User: I have a nanobody designed against a DUF1488 domain-containing protein from Burkholderiales.

Target: MSNPPFFHDASGSVRFSVMVGGHPVAASIRRETLLYRFHTSENADPLETFGLHVEEIDAAVLRRLACGSPAPVMLREYDLAVAS

Starting nanobody: EVQLAESGGGLVEPGGSLRLSCAASGRIDDIVAVGWGRQAPGKQRELVATITSDGRIFYVDSVKGRFTISRDNAKNTVYLQMNSLKPEDTAVYYCNALIVLGSGRFSVSWGQGTQVTVSS

Predicted structure:
Amino acid sequence: MSNPPFFHDASGSVRFSVMVGGHPVAASIRRETLLYRFHTSENADPLETFGLHVEEIDAAVLRRLACGSPAPVMLREYDLAVAS
Amino acid sequence: EVQLAESGGGLVEPGGSLRLSCAASGRIDDIVAVGWGRQAPGKQRELVATITSDGRIFYVDSVKGRFTISRDNAKNTVYLQMNSLKPEDTAVYYCNALIVLGSGRFSVSWGQGTQVTVSS
Repeated sequence: MSNPPFFHDASGSVRFSVMVGGHPVAASIRRETLLYRFHTSENADPLETFGLHVEEIDAAVLRRLACGSPAPVMLREYDLAVAS
Repeated sequence: EVQLAESGGGLVEPGGSLRLSCAASGRIDDIVAVGWGRQAPGKQRELVATITSDGRIFYVDSVKGRFTISRDNAKNTVYLQMNSLKPEDTAVYYCNALIVLGSGRFSVSWGQGTQVTVSS
């Protein structure tokens, strides 16, 4: 069982893992990336925002892995937004 | 190792439909996700749809509602149903597989591609 997500103050990121084929994959997402993608206030709790969008965030990690990115996967705004 | 064979590409009018197939063979037990990427001339390859071994499905926004990925486990085959095709969908479509190597490591295998052309 993977560790629960937590906010890492020094990096300003939520750290979490995604289960892929029974294997935990380490990942992270910056508070700023959560605010950008999900249009939350700067006062919003990043763990709460993460928890509301876990399916989309997990999908972004899987897409990065499928493109050959190594773990740990550090998500960027581009990983969550579709280029127009 | 894993081999992927794509089929089902072709020429279709705008608004038309095509169904792509990706048959997997070899060491398929280690595959944890299968998906489709595409590459238009002069552009970078983009991943458009993925289905995981546990059945989770992801699409990029540009194809949502028009493309459907599905899997037939008995045939080790993944399908991409492409409806409401647009000239912008013209590309070589590649199947890919995410393969677990162990110890948190993964590799990606790509097929050789099948051409899809949407033109009047």

How does it sit on the target?

Advisor: Every structure and outcome here is a computational prediction, with no assay behind it. Numbering runs sequentially along each chain, not by an antibody scheme.

The binder covers a target helix and a neighboring strand-loop-strand segment. Along the helix, binder Arg56 forms a salt bridge with Asp58, Phe58 meets Ala59, Thr52 meets Leu62, and framework Leu47 lies against Arg63, Ala66 and Cys67. From CDR3, Leu98 touches Leu65, Val108 touches Ala66, and Asn96 hydrogen-bonds to the Ala66 backbone. On the neighboring segment, binder Val32 rests on Val20 and Gly21, Val100 on His23, and Phe106 on Val25.

User: The first trial is Val100→Leu in CDR3. Does it bind worse than the starting design?

Advisor: No, it is predicted to bind about the same. Either side chain rests against target His23, and the extra carbon finds no new partner. The starting design remains the running best.

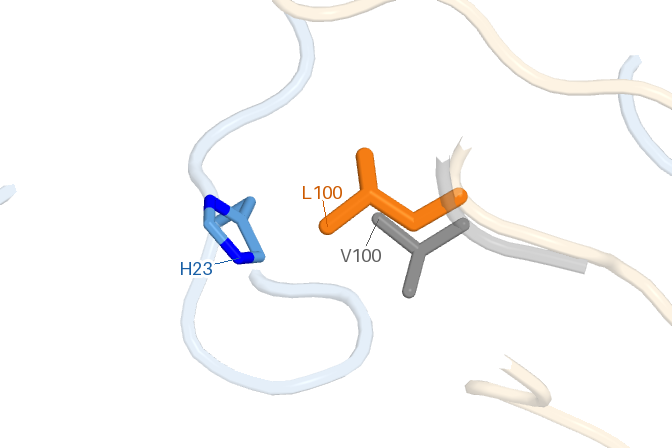
Val100→Leu beside target His23, with the old side chain gray, the new one orange and target residues blue. Dashes in these pictures mark polar contacts in a single prediction; some don't hold up in repeat predictions, and the text doesn't count them.

User: How would Arg56→Tyr/Asn96→Asp, in CDR2 and CDR3, change engagement?

Advisor: It greatly weakens predicted engagement, and the pair is dropped. No reliable pose emerges. Tyrosine cannot reproduce the salt bridge to target Asp58, and aspartate lacks the amide hydrogens that may serve the bond to the Ala66 backbone. Either loss could be responsible.

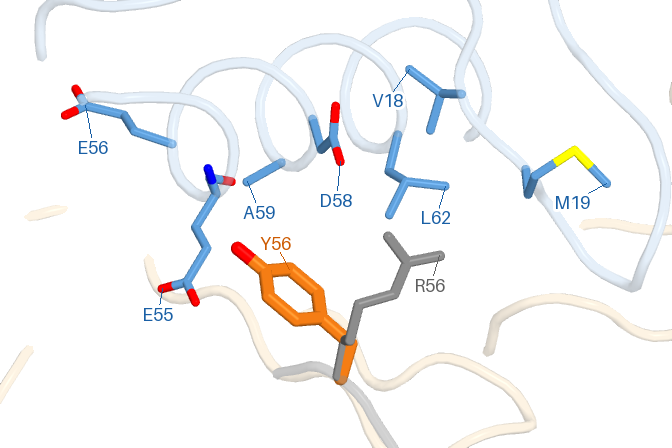
Arg56→Tyr laid onto the earlier design's pose, near target Asp58, Ala59 and Leu62.

User: Will Gly104→Leu/Phe106→Leu, both in CDR3, let the binder engage more strongly?

Advisor: No, less strongly in the prediction, so neither is kept. Gly104 grazes target Ala71 and Phe106 rests on Val25, but the variant cannot be placed with confidence. Losing the aromatic ring or the glycine's flexibility might explain it.

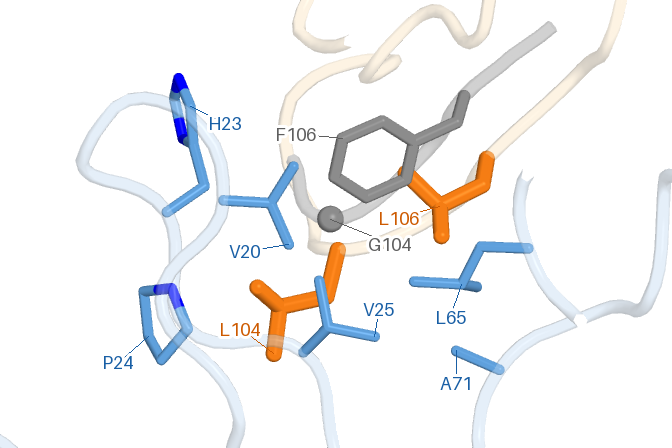
Gly104→Leu/Phe106→Leu near target Val25, Leu65 and Ala71.

User: Is the binder worse than the running best after Asn96→Arg?

Advisor: Yes, it is predicted to bind far worse, and Asn96 stays. The variant has no dependable pose. A long, charged side chain probably fits poorly where a compact, neutral amide reaches the backbone of target Ala66.

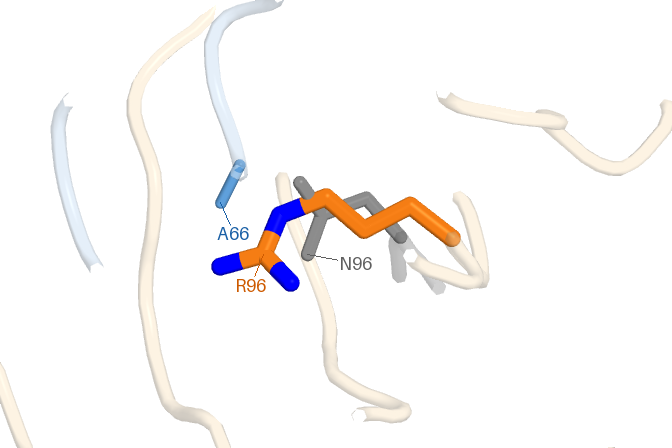
Asn96→Arg beside target Ala66.

User: What would Val32→Leu in CDR1 do to engagement?

Advisor: It strengthens predicted engagement and becomes the running best. Valine touches target Val20 and Gly21, whereas leucine reaches His23. Elsewhere, binder Thr52 gains contact with Val20, Asp54 hydrogen-bonds to the Gly21 backbone, and Phe106 reaches Ala71. The longer side chain seems to help all three CDRs settle against the target.

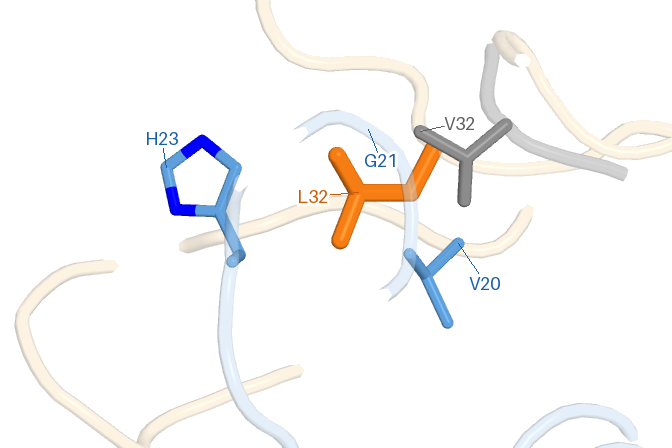
Val32→Leu beside target Val20, Gly21 and His23.

User: With Leu32 in place, will Ser53→Gly/Asp54→Arg in CDR2 give stronger engagement?

Advisor: No, the modelled engagement is far weaker, and the pair is discarded. In the running best, Ser53 brushes target Gly21 and Asp54 bonds to its backbone, while the variant's placement is uncertain. Glycine may loosen the loop, and arginine reverses the charge while adding bulk, but their effects cannot be separated.

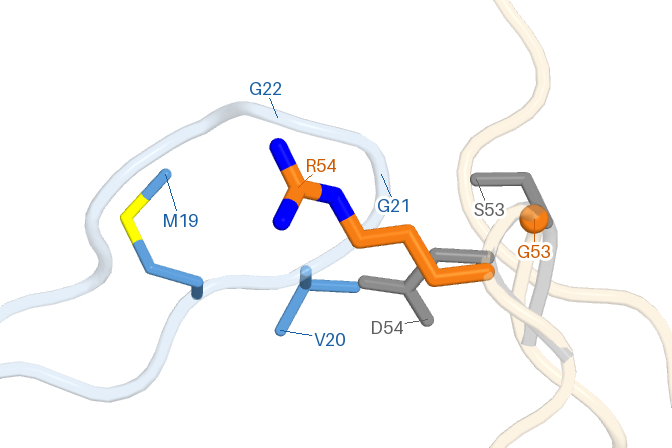
Ser53→Gly/Asp54→Arg near target Val20, Gly21 and Gly22.

User: Does Leu32→Tyr/Asp54→Ser make a worse binder than the running best?

Advisor: Yes, a far worse one by prediction, so neither carries forward. These mutations alter both the contact with target His23 and the hydrogen bond to Gly21, and no trustworthy pose results. Tyrosine could be too bulky, or serine a poor substitute for the carboxylate.

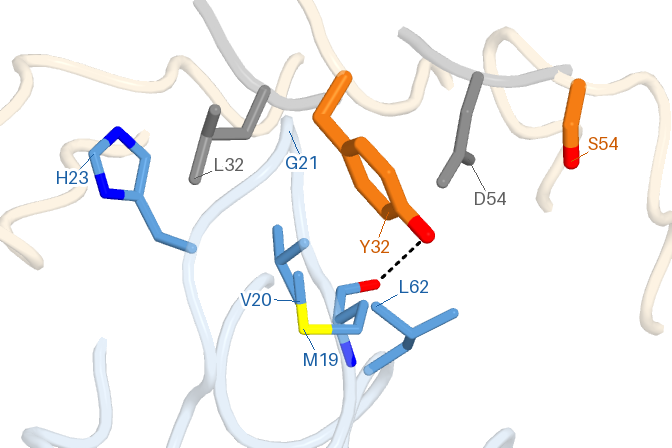
Leu32→Tyr/Asp54→Ser near target Val20, Gly21 and His23.

User: How would Ile99→Tyr in CDR3 affect engagement?

Advisor: It weakens computed engagement, and Ile99 stays. Neither residue touches the target consistently, so the effect is probably indirect, perhaps through loop shape. Binder Thr50 gains target Leu62 and Phe106 gains His23, but Thr52 leaves Val20 and Asp54 loses its bond to Gly21.

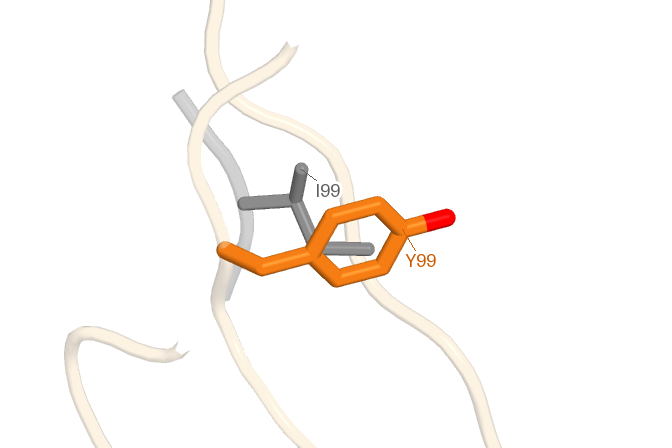
Ile99→Tyr, with no target residue close enough to be drawn.

User: Will Val108→His in CDR3 make the binder engage more strongly?

Advisor: No, it is expected to engage less strongly, and Val108 is retained. Valine lies against target Ala66 and Gly68, at the end of the helix. Histidine touches Leu65 and Gly68 and hydrogen-bonds to the backbones of Leu65 and Ser69, while binder Thr50 picks up Ala66. However, binder Asn96 loses its bond to Ala66, which suggests that new hydrogen bonds need not repay the disruption of an existing one.

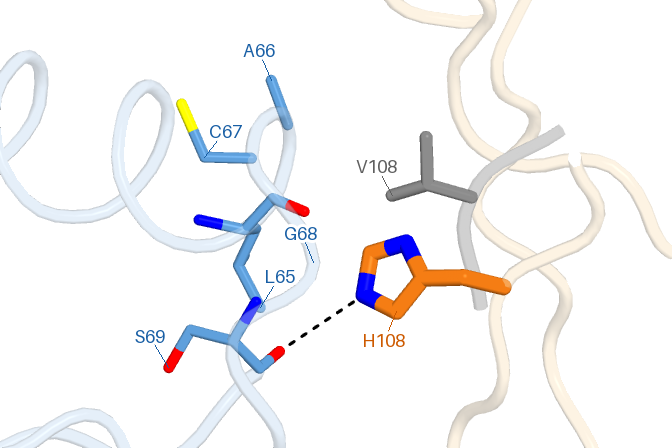
Val108→His among target Leu65, Ala66, Gly68 and Ser69.

User: Is Asp54→Ser alone worse than the running best?

Advisor: Yes, predicted binding is far worse, so Asp54 stays. With the aspartate that bonds to target Gly21 replaced, the binder has no well-defined pose. This mutation alone could account for the Leu32→Tyr/Asp54→Ser result, leaving the effect of Tyr32 unknown.

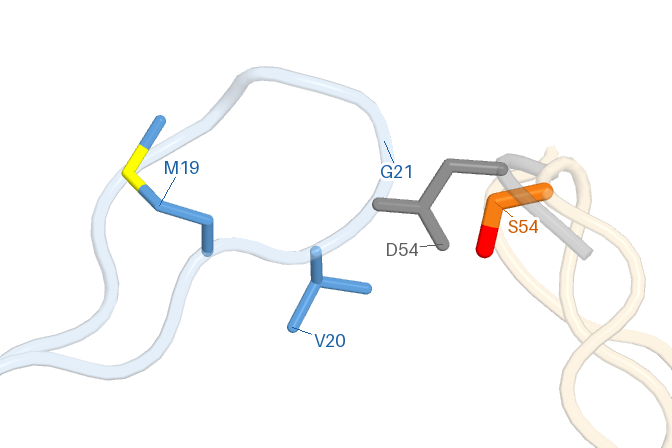
Asp54→Ser near target Met19, Val20 and Gly21.

User: How would Ser53→Thr change engagement?

Advisor: It strengthens engagement in the prediction, and Thr53 joins Leu32 in the running best. Both serine and threonine only skim target Gly21, so the contacts do not explain the gain. The branched side chain might steady CDR2.

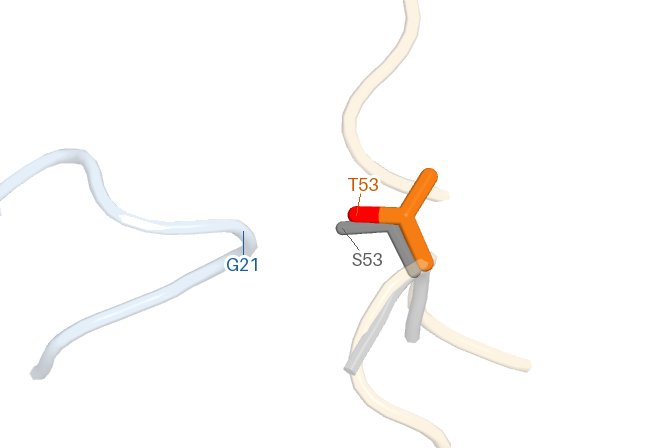
Ser53→Thr beside target Gly21.

User: Will Phe58→Leu/Gly104→Asn, in CDR2 and CDR3, let it engage more strongly?

Advisor: Yes, predicted engagement is stronger, and both enter the running best. Phe58, by now resting on target Arg63, gives way to a leucine against Ala59 and Leu62, and binder Thr50 also reaches Leu62. Where glycine only grazes Ala71, Asn104 touches Ala26 and Ala71 and hydrogen-bonds to the Ala26 backbone. A snugger fit on the helix and a polar link to the strand are both plausible contributors.

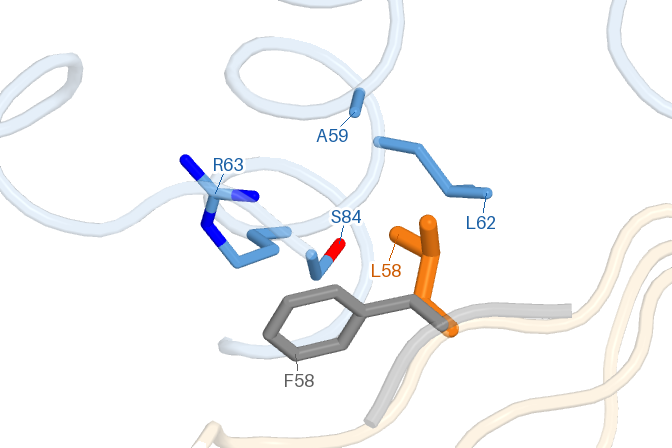
Phe58→Leu near target Ala59, Leu62 and Arg63.

User: Does Leu32→Val/Leu58→Ile bind worse than this running best?

Advisor: No, it is predicted to bind about the same, and both leucines stay. Position 32 trades target His23 for Gly21 while keeping Val20. Ile58 keeps Ala59 and Leu62 and adds Arg63. Since Leu32 beats valine in the earlier background, either the mutations offset each other or that advantage depends on context.

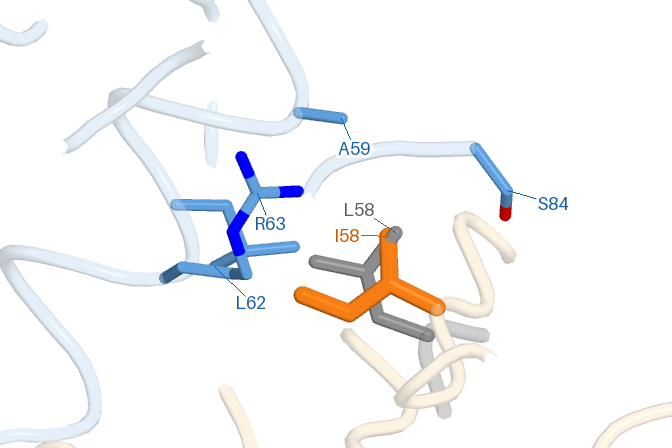
Leu58→Ile near target Ala59, Leu62 and Arg63.

User: What does Leu32→Gln do to engagement?

Advisor: It sharply weakens modelled engagement and is not adopted. Glutamine still touches target His23 but gives up Val20. In CDR3, Asn104 no longer rests against Ala26, and Phe106 loses Leu65 and Ala71. A polar amide apparently suits the greasy surface of Val20 poorly, with effects that spread across the interface.

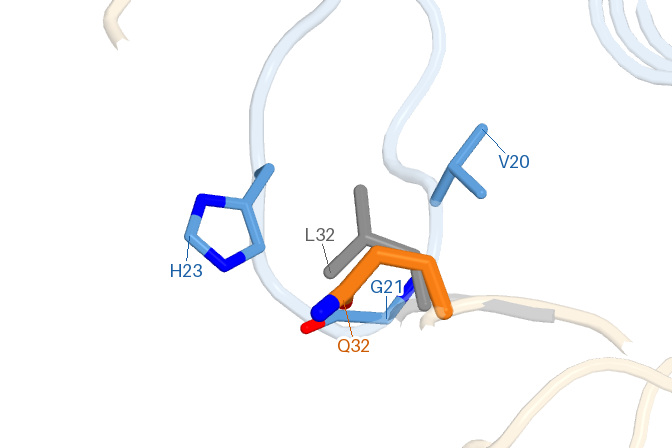
Leu32→Gln beside target Val20, Gly21 and His23.

User: Will Val100→Glu/Asn104→Val give stronger engagement?

Advisor: No, far weaker by prediction, and both are dropped. Glu100 still meets target His23, but Val104 loses Ala26, hydrogen bond included, and only brushes Ala71. Binder Phe106 slips off Leu65, while Leu58 gains Arg63. Valine's side chain cannot hydrogen-bond, which may be the problem, though the new charge at 100 could also be costly.

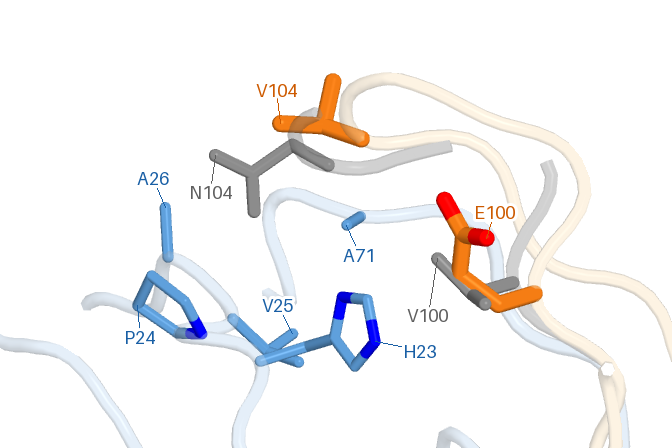
Val100→Glu/Asn104→Val near target His23, Ala26 and Ala71.

User: Is the binder worse than the running best after Leu98→Met in CDR3?

Advisor: Yes, computed binding is far worse, so Leu98 remains. Methionine keeps target Leu65 and also reaches Val20. However, binder Leu32 loses Val20, Arg56 loses its contact with Leu62, and Asn104 no longer lies against Ala26. The longer chain may intrude on space that Leu32 uses, so being hydrophobic seems insufficient here without the matching shape.

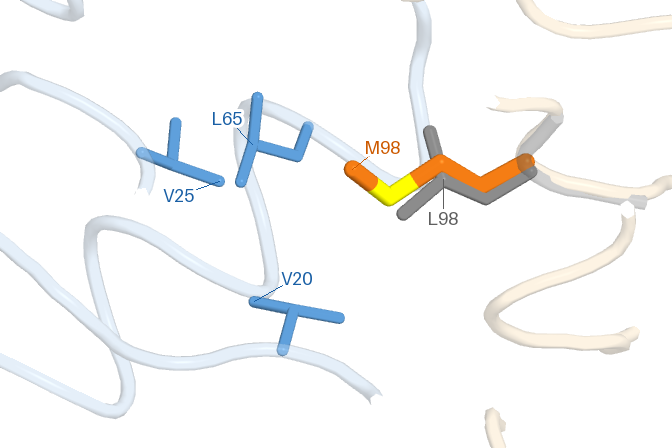
Leu98→Met among target Val20, Val25 and Leu65.

User: How would Asp54→Pro change engagement?

Advisor: It weakens predicted engagement greatly, and Asp54 is kept. Proline still touches target Gly21 but makes no hydrogen bond to it, having neither a polar side chain nor a backbone NH. Binder Arg56 also parts from Leu62, and Asn104 loses its close fit against Ala26. Mere contact with Gly21 appears not to be enough.

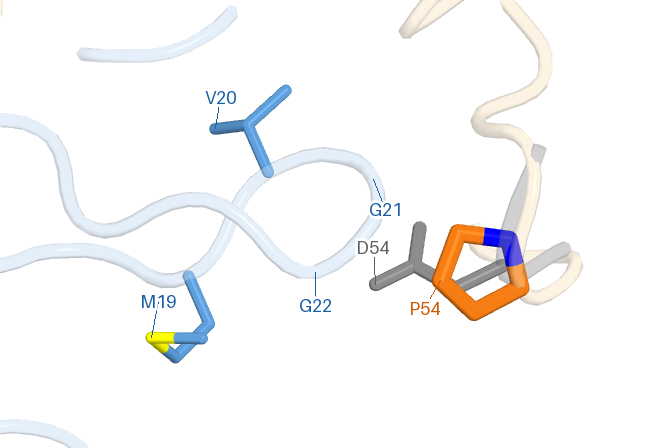
Asp54→Pro near target Val20, Gly21 and Gly22.

User: Will Phe106→Tyr let the binder engage more strongly?

Advisor: No, less strongly in the model, and Phe106 stays. The ring keeps target Val25 and Ala71 but loses Leu65, and binder Asn104 loses Ala71 and Ala26, including the hydrogen bond. The added hydroxyl probably fits this nonpolar patch poorly and shifts the loop.

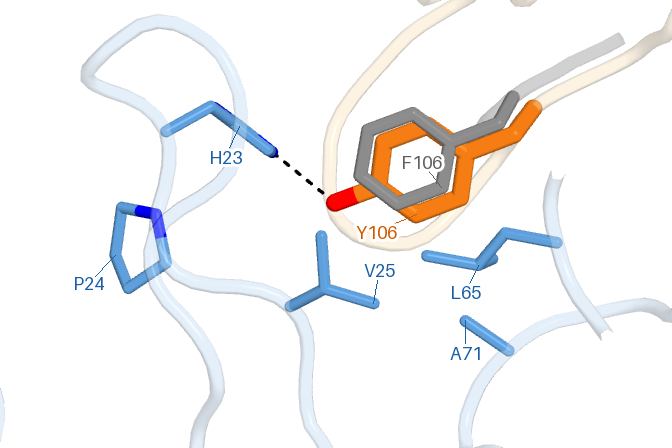
Phe106→Tyr among target Val25, Leu65 and Ala71.

User: Does Thr50→Met/Asp54→Thr in CDR2 bind worse than the running best?

Advisor: Yes, it is predicted to bind worse, and neither is kept. Met50 retains target Leu62 and adds Ala66, while Thr54 touches Gly21 without the hydrogen bond. Binder Arg56 loses Leu62, and Val108 loses Gly68. The decline fits the other replacements of Asp54, but whether methionine helps or hurts is unresolved.

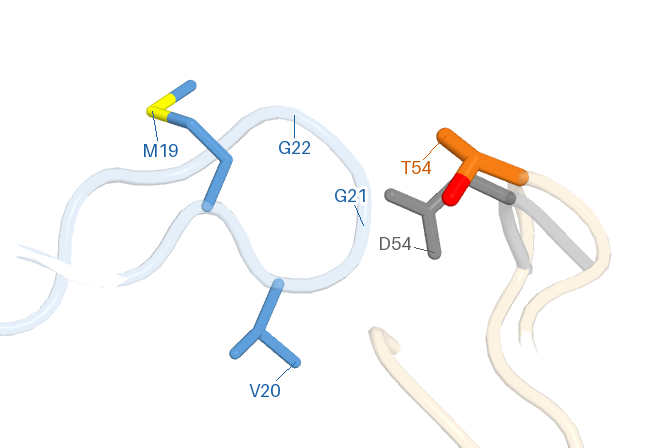
Asp54→Thr near target Val20, Gly21 and Gly22.

User: Which design is best overall, and what does this target want from a binder?

Advisor: The best carries Val32→Leu/Ser53→Thr/Phe58→Leu/Gly104→Asn. It is predicted to bind far better than the starting design, with a confidently modelled interface.

Final nanobody: EVQLAESGGGLVEPGGSLRLSCAASGRIDDILAVGWGRQAPGKQRELVATITTDGRILYVDSVKGRFTISRDNAKNTVYLQMNSLKPEDTAVYYCNALIVLGSNRFSVSWGQGTQVTVSS

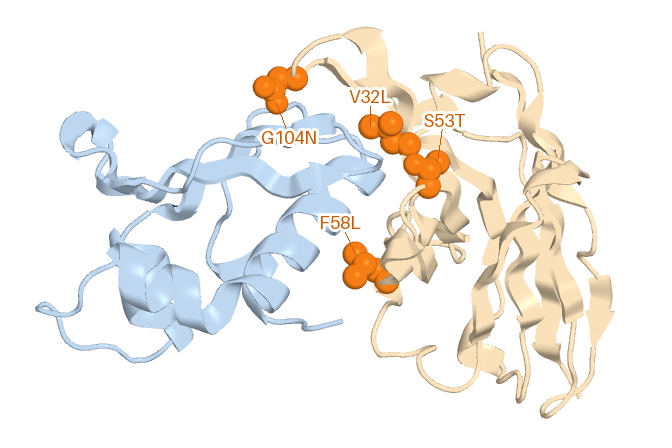
The whole final complex, with the target pale blue, the binder pale orange and side chains that differ from the start as orange spheres.

The predictions favor closely fitted nonpolar side chains over the target's Val20, Val25, Leu62 and Leu65. On the binder, that means leucine at 32, although valine is tolerated alongside Ile58, with leucine at 98 and phenylalanine at 106. Valine or leucine serves at 100 against His23, and valine suits 108 at the helix end. The best designs also have leucine or isoleucine at 58, with Leu47, Thr50, Thr52 and Arg56 completing the cover of the helix.

Around that patch, the predictions favor short polar side chains that bond to the target's backbone: Asp54 to Gly21, Asn96 to Ala66, and Asn104 to Ala26, though Asn104's benefit is never isolated. Threonine is preferred to serine at 53, for reasons the contacts leave open.

They disfavor replacing Asp54 or Asn96, adding polarity at 32 or 106, and introducing longer or bulkier side chains at 98, 99 or 108. Against this target, a new contact tends to be a poor trade when it disturbs the backbone hydrogen bonds or the neighboring hydrophobic fit.